# Redesigning a nanobody against profilin

The target was profilin from Mesangiospermae: MSWQTYVDEHLMCDIDGLGLHLAAASIIGLDGSFKPDEITGIITDFAEPGHLAPTGLHLGGVKYMVIQGEPGAVIRGKKGSGGITIKKTGQALVFGIYEEPVTPGQCNMVVERLGDFLIDQGL

The starting nanobody, numbered sequentially along its chain: AVQLQASGGGFVQPGGSLRLSCAASGFTFSDYSMGWFRQAPGKEREFVSAISITGGTTYYADSVKGRFTISRDNSKNTVYLQMNSLRAEDTATYYCAASPFRIARTEVSYRYWGQGTQVTVSS

Co-folded model of the target and the binder:
Amino acid sequence: MSWQTYVDEHLMCDIDGLGLHLAAASIIGLDGSFKPDEITGIITDFAEPGHLAPTGLHLGGVKYMVIQGEPGAVIRGKKGSGGITIKKTGQALVFGIYEEPVTPGQCNMVVERLGDFLIDQGL
Amino acid sequence: AVQLQASGGGFVQPGGSLRLSCAASGFTFSDYSMGWFRQAPGKEREFVSAISITGGTTYYADSVKGRFTISRDNSKNTVYLQMNSLRAEDTATYYCAASPFRIARTEVSYRYWGQGTQVTVSS
């Protein structure tokens, strides 16, 4: 199953039957579509929690304020009424972007559920 | 240099059709998801449609669902918007945009932007 299929079926799905969808989503295995320094910062923060907090989380040219995540496993960011969840797996980073009316908790659930499934698959 | 050249706009009567094209250069088109946004005078730019990097998944704003169809041809580095059953409310400058996310529905997730093409729906 391709990364795009996981994005389409598990990240961009209808959230809990409410007619809600994430604002954007991606999975990066070895994908180079984002700027290298953005990805390096994220990987460094997973290895050294707190790395991004002083400077912010930059992805896709957008800056997010880093908020409470799960050290080594989940990075979370906030921008206005929206935000981002990043889940690390063995072979990938799973990204979900939300905007109102999607809540931070709903975004976390969708992203982390897929991340946990990928970990269980050895990915 | 990155370019997104939108074309195909014009004047059309209500109920008519137009097909917009957006030719891309300066980046690896098949690595980017694509979207269309529009802005009427005095209004904020709004999401119209998005298509995933493979073209396997599409999204539409509720106001255009069933009337507009987004498609892409990665061999021609081009994204299209077929606009049918046009209404006066569809009058706007239409912008194509490219996102490093595998799919995106919010303008802040889009990195590259075209200069737009004008669509005017009037009797």

Every structure and outcome here reflects a computed view of the interface, not a measurement.

## Trial 1

The nanobody received isoleucine in place of Thr54 and tyrosine in place of Arg102. Thr54, in CDR2, had grazed profilin's Gln4. Arg102, in CDR3, had lain against profilin's Trp3, Gln4, Val7 and Ser26, with backbone-mediated hydrogen bonds to Ala25, Ser26 and Ile27. Computed binding went down. No reliable pose emerged, and either swap could have been responsible.

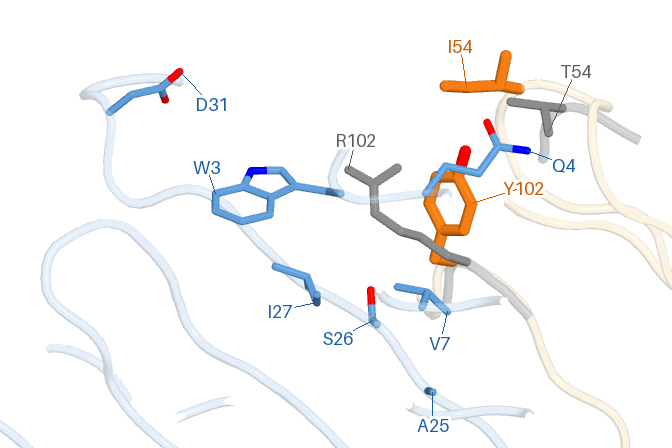
Tyrosine for Arg102 and isoleucine for Thr54, with old side chains gray, new ones orange, and profilin residues including Trp3, Gln4 and Val7 blue. In every panel, a dashed line is a polar contact in that particular model; the discussion ignores those that don't recur across predictions.

## Trial 2

Glycine went in place of both Phe101 and Arg105. Phe101 had nestled among profilin's Ala24, Ala25, Ser26, Phe34, Leu59 and Ile97, while Arg105 had touched the target's Met12 and paired backbones with Ala23. The swaps were predicted to destabilize the complex. Placement became uncertain, plausibly because glycines remove packing surface and loosen the loop.

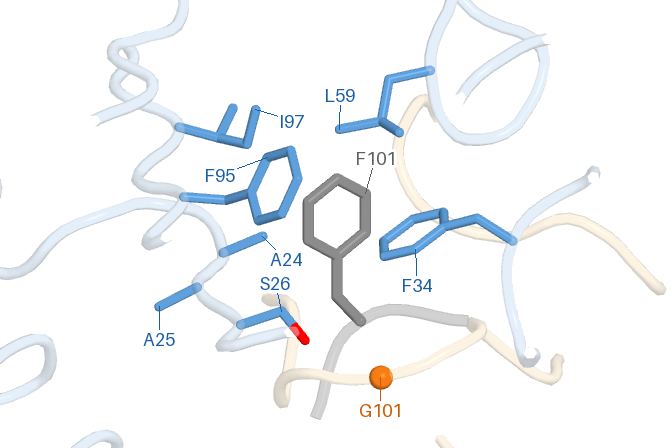
Glycine for Phe101, overlaid on the earlier pose beside profilin's Ala24, Leu59 and Ile97.

## Trial 3

Glycine in place of Arg102, the neighbor of profilin's Trp3 and Val7, came with serine in place of Thr106, which had touched the target's Ala23 and Glu99. This variant was inferior by the score. It lacked a dependable pose, perhaps because glycine made a backbone-pairing segment too flexible.

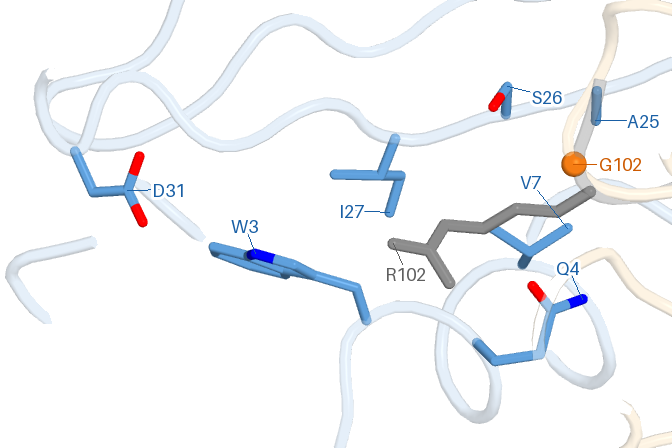
Glycine for Arg102, near profilin's Trp3, Val7 and Ser26.

## Trial 4

Glutamine went in place of Ser52, which had brushed profilin's Gln4, and tyrosine in place of Phe101, which had met the target's Leu59 and Ile97. Computed binding fell. The binding mode was unresolved; a hydroxyl may suit that nonpolar patch poorly, though the glutamine could also have mattered.

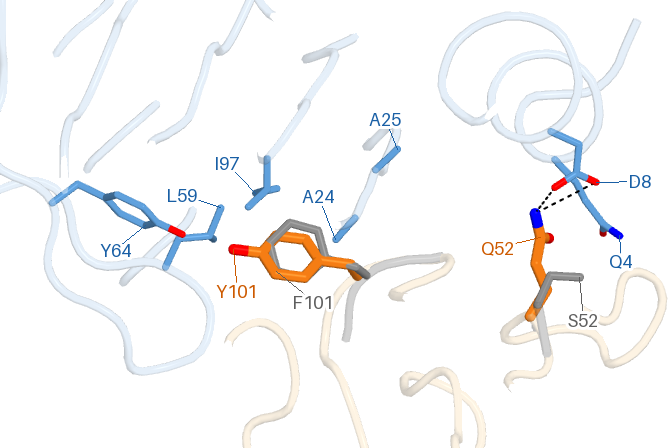
Tyrosine for Phe101 and glutamine for Ser52, with profilin's Gln4, Leu59 and Ile97.

## Trial 5

Tyrosine in place of Arg102, beside profilin's first helix, was now paired with serine in place of Thr106, beside its Ala23 and Glu99. Computed binding was about unchanged, and the starting design remained the template.

Tyr102 kept the backbone bonds to profilin's Ala25 and Ser26, lost Trp3 and Ile27, and hydrogen-bonded to Gln4, as did the nanobody's Thr54. Ser106 bonded to the target's Ala23 and Glu99. Gains and losses apparently balanced.

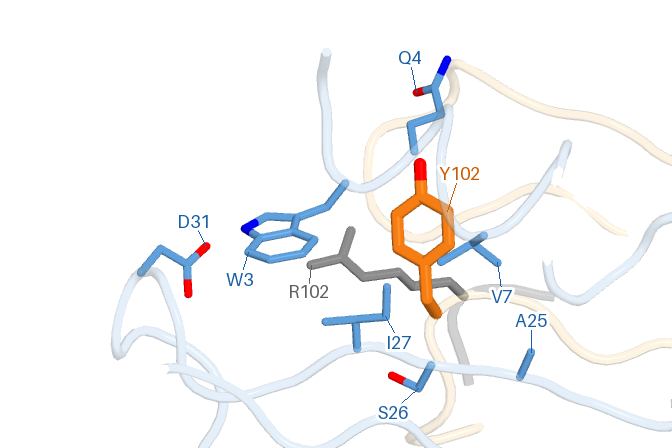
Tyrosine for Arg102, near profilin's Gln4, Val7 and Ser26.

## Trial 6

Asparagine in place of Arg105, a partner of profilin's Met12 and Ala23, accompanied threonine in place of Ser109, which had skimmed the target's Ala24 and Ile97. The pair was predicted to destabilize the complex. No clear pose remained, possibly because asparagine is too short to cover the methionine.

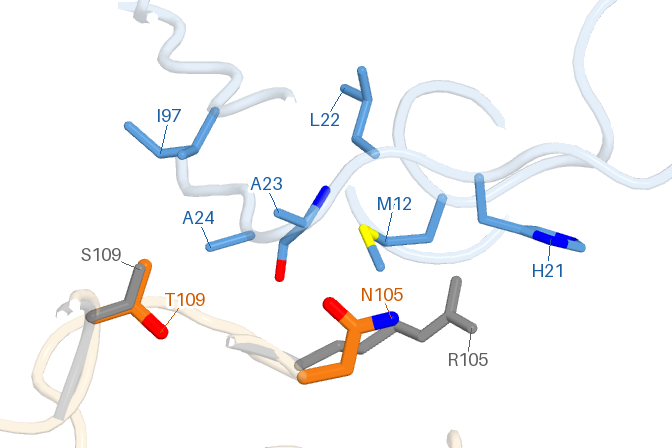
Asparagine for Arg105 and threonine for Ser109, overlaid on the earlier pose near profilin's Met12, Ala23 and Ile97.

## Trial 7

Isoleucine went in place of Arg102, next to profilin's Val7 and Ser26, and leucine in place of Val108, which had rested on the target's Val62. By the score, the result was inferior. It could not be placed reliably, and the contacts did not reveal which swap was at fault.

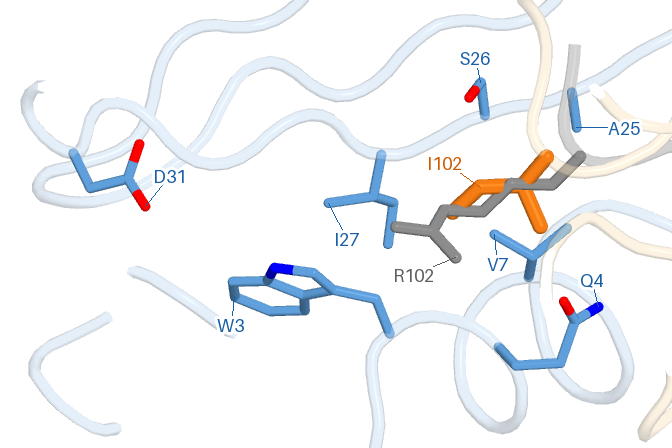
Isoleucine for Arg102, near profilin's Trp3, Val7 and Ser26.

## Trial 8

The nanobody took histidine in place of Thr106, which had touched profilin's Ala23 and Glu99, and serine in place of Val108, which had touched its Val62. Computed binding went up, and this became the template.

His106 kept both neighbors and added a backbone bond to profilin's Ala23, while Ser108 hydrogen-bonded to the target's Glu99. Arg105 gained a bond to profilin's His21, although Tyr59 lost its packing against the target's Met12. Polar partners probably suited the acidic glutamate, but neither swap was tested alone.

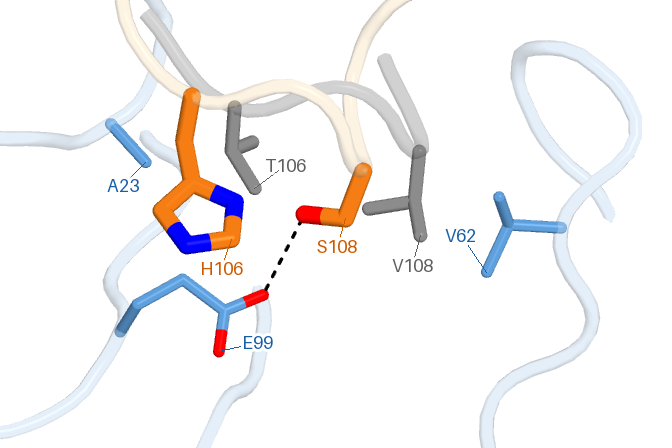
Histidine for Thr106 and serine for Val108, with profilin's Ala23, Val62 and Glu99.

## Trial 9

Lysine went in place of both Arg102 and Arg105, which had hydrogen-bonded to profilin's Ile27 backbone and His21, respectively. The swaps were predicted to destabilize the complex greatly. No trustworthy pose survived despite the conserved charge, suggesting that side-chain shape or bonding geometry mattered more.

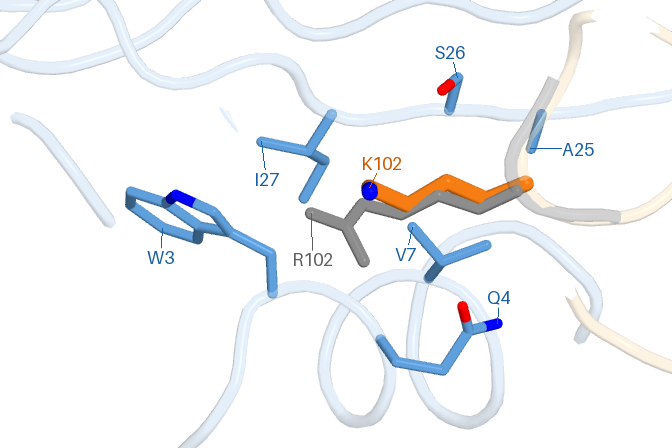
Lysine for Arg102, near profilin's Trp3, Ser26 and Ile27.

## Trial 10

Histidine in place of Tyr32, a CDR1 residue without lasting target contact, came with proline in place of Phe101, which had packed against profilin's Ala24, Leu59 and Ile97. Computed binding dropped sharply. The pose was uncertain, most likely because proline removed the aromatic ring and constrained the backbone.

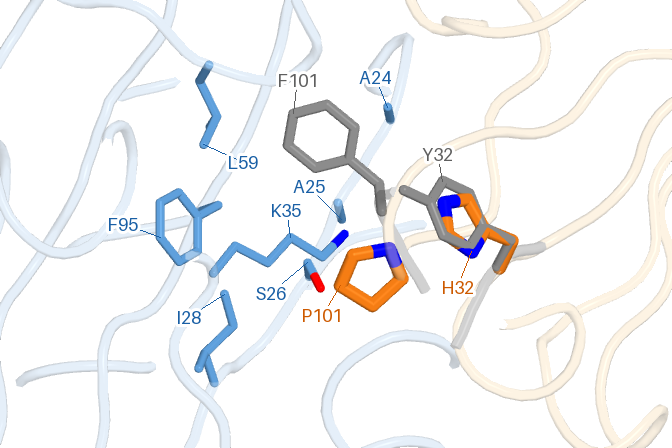
Proline for Phe101 and histidine for Tyr32, overlaid on the earlier pose near profilin's Ala24, Lys35 and Leu59.

## Trial 11

Histidine in place of the noncontacting Tyr32 returned, with aspartate in place of Ser109, which had lightly touched profilin's Ala23, Ala24 and Ile97. The variant was far inferior by the score. It found no convincing pose. A charge beside nonpolar residues may be costly, though the histidine remained a suspect too.

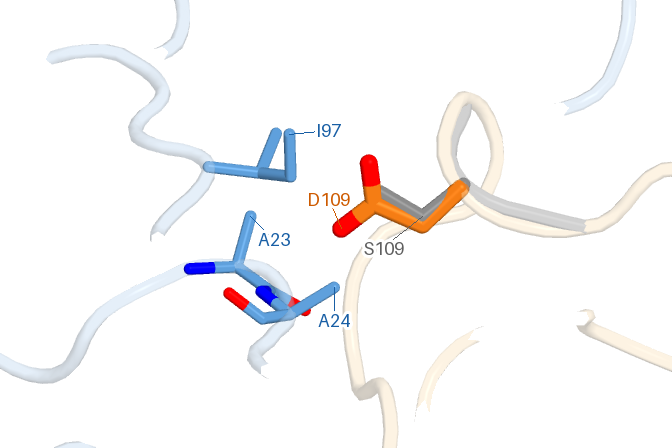
Aspartate for Ser109, overlaid on the earlier pose near profilin's Ala23, Ala24 and Ile97.

## Trial 12

Threonine went in place of Arg102, which had contacted profilin's Trp3, Val7 and Ala25 through Ile27, and glutamine in place of Arg111, which had lain on the target's Gly60. Together they were predicted to stabilize the complex greatly, and both entered the template.

Thr102 gave up profilin's Trp3 and Ile27, kept Val7 and the backbone bonds to Ala25 and Ser26, and added a side-chain bond to Ser26. Gln111 still met the target's Gly60. Threonine's hydroxyl and preference for extended backbones may have suited this strand, but the glutamine could share the credit.

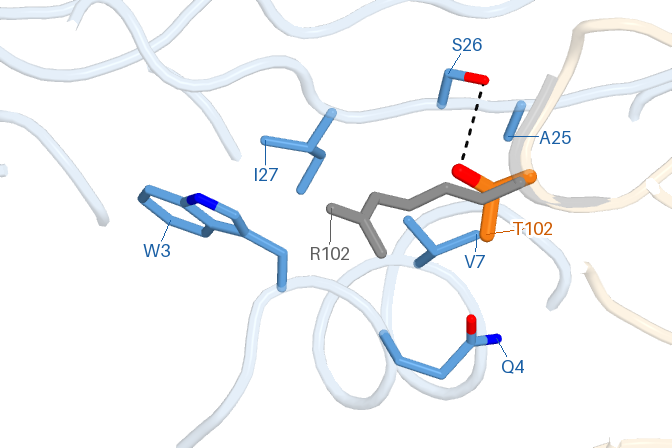
Threonine for Arg102, near profilin's Val7, Ala25 and Ser26.

## Trial 13

Serine in place of Tyr59, marginally touching profilin's Asp8 and Met12, joined lysine in place of Ser109, close to its Ala23, Ala24 and Ile97. Computed binding went down steeply. Placement was unreliable; position 109 may have little room, though losing the tyrosine could also have hurt.

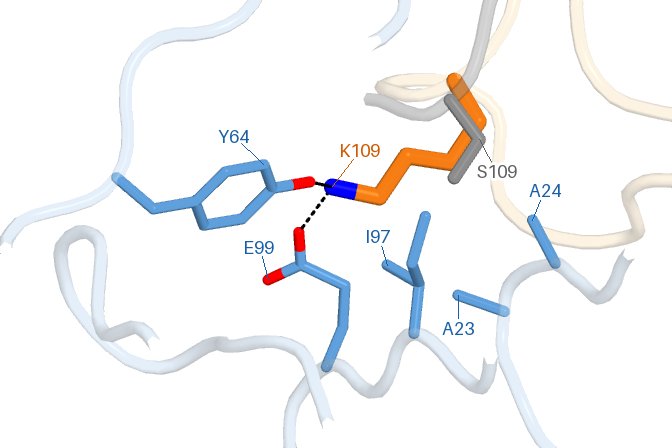
Lysine for Ser109, near profilin's Ala24, Ile97 and Glu99.

## Trial 14

Threonine went in place of Ser52, just within reach of profilin's Gln4, and glutamine in place of Pro100, which had sat on the target's Gly60. The variant was roughly level by the score, so the template stayed. Thr52 packed more fully against profilin's Gln4 and Gln100 kept the proline's contact, suggesting some tolerance at both sites.

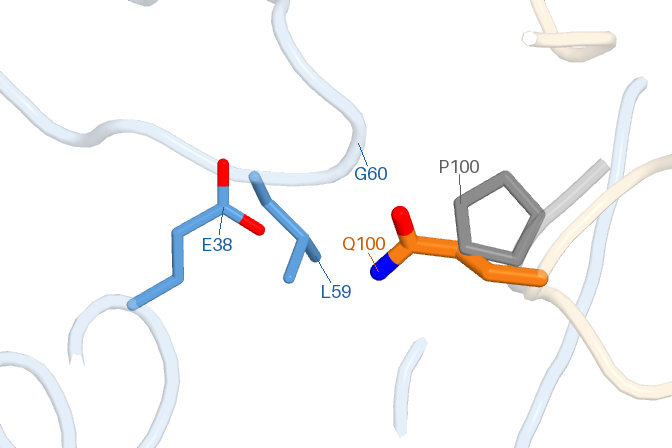
Glutamine for Pro100, near profilin's Glu38, Leu59 and Gly60.

## Trial 15

Phenylalanine in place of Ile103 accompanied valine in place of His106. The isoleucine had touched profilin's Met12 and paired backbones with Ala25, while the histidine had engaged its Ala23 and Glu99. A large destabilization of the complex was predicted. No firm pose resulted, perhaps because the ring crowded the paired backbones or valine suited the glutamate poorly.

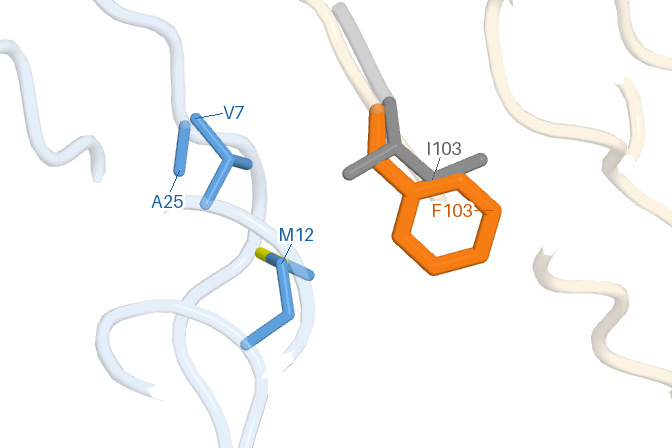
Phenylalanine for Ile103, near profilin's Val7, Met12 and Ala25.

## Trial 16

In CDR2, aspartate went in place of Ile53, which had no consistent contact, and serine in place of Thr57, which had packed against and hydrogen-bonded to profilin's Asp8. Computed binding rose, and the template took both swaps.

Ser57 bonded to both Gln4 and Asp8 of profilin, while Asp53 only grazed that glutamine. Bridging successive helix turns was a plausible gain, although the swaps were not separated.

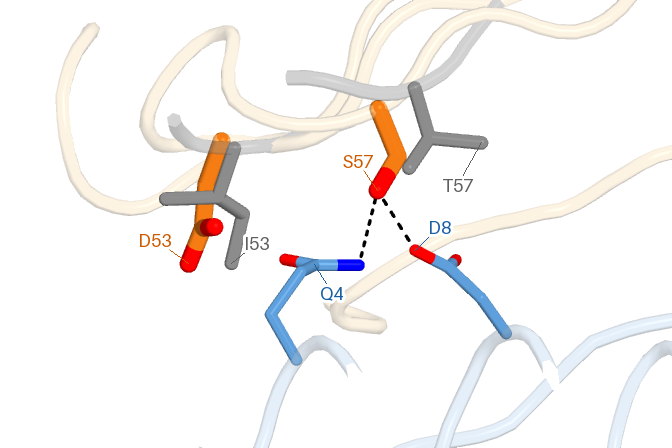
Serine for Thr57 and aspartate for Ile53, with profilin's Gln4 and Asp8.

## Trial 17

Arginine went in place of Phe101, seated on profilin's Ala24, Leu59 and Ile97, and asparagine in place of Ser108, bonded to its Glu99. By the score, this was far inferior. The pose became doubtful, probably because a charge faced the hydrophobic patch, and perhaps because the serine's bond was disturbed.

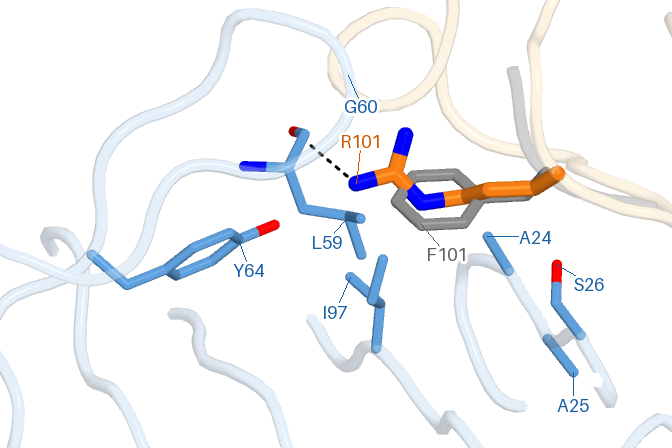
Arginine for Phe101, near profilin's Ala24, Leu59 and Ile97.

## Trial 18

Tyrosine in place of Thr102, which had engaged profilin's Val7, Ala25 and Ser26, came with valine in place of Ala104, which had touched its Ala24. Computed binding fell a long way. No credible pose was found. Tyrosine had been accommodated in trial 5, so the cost may have come from losing threonine's hydrogen bond or from crowding by valine.

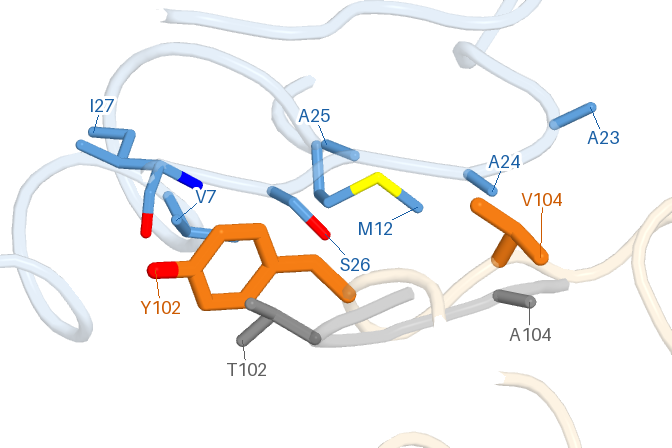
Tyrosine for Thr102 and valine for Ala104, overlaid on the earlier pose near profilin's Val7, Ala24 and Ser26.

## What profilin wants from a binder

The best design came from trial 16 and was far superior to the start by the score. It carried Asp53, Ser57, Thr102, His106, Ser108 and Gln111, and its interface was confidently predicted.

Its sequence: AVQLQASGGGFVQPGGSLRLSCAASGFTFSDYSMGWFRQAPGKEREFVSAISDTGGSTYYADSVKGRFTISRDNSKNTVYLQMNSLRAEDTATYYCAASPFTIARHESSYQYWGQGTQVTVSS

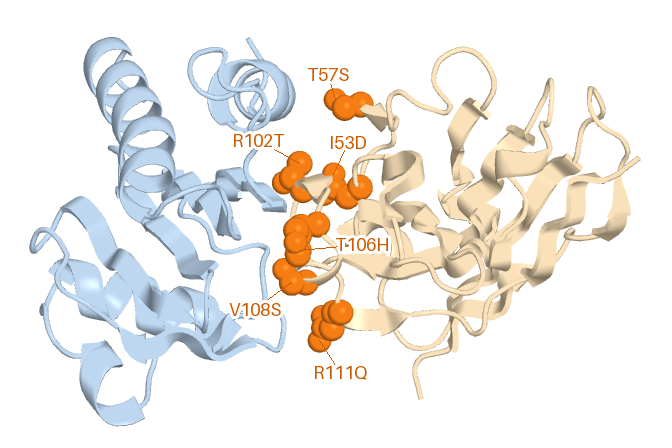
The final complex, with profilin pale blue, the nanobody pale orange and the changed side chains as orange spheres.

The predictions favored a CDR3 whose backbone, at positions 102, 103, 105 and 106, paired with profilin's strand at Ala23 and Ala25. Along that loop, they favored phenylalanine at 101 for the target's Ala24, Leu59 and Ile97, threonine at 102 for its Ser26, and isoleucine at 103 and arginine at 105 for its Met12, with a small alanine between them. At the edges, histidine at 106 and serine at 108 suited profilin's Glu99, serine at 57 bridged its Gln4 and Asp8, and a neutral glutamine at 111 covered its Gly60.

The predictions disfavored variants that replaced the nanobody's Phe101 or Arg105, put glycine into this stretch, or enlarged positions 103, 104 or 109. Because every swap came paired with another, these single-position preferences remain inferences.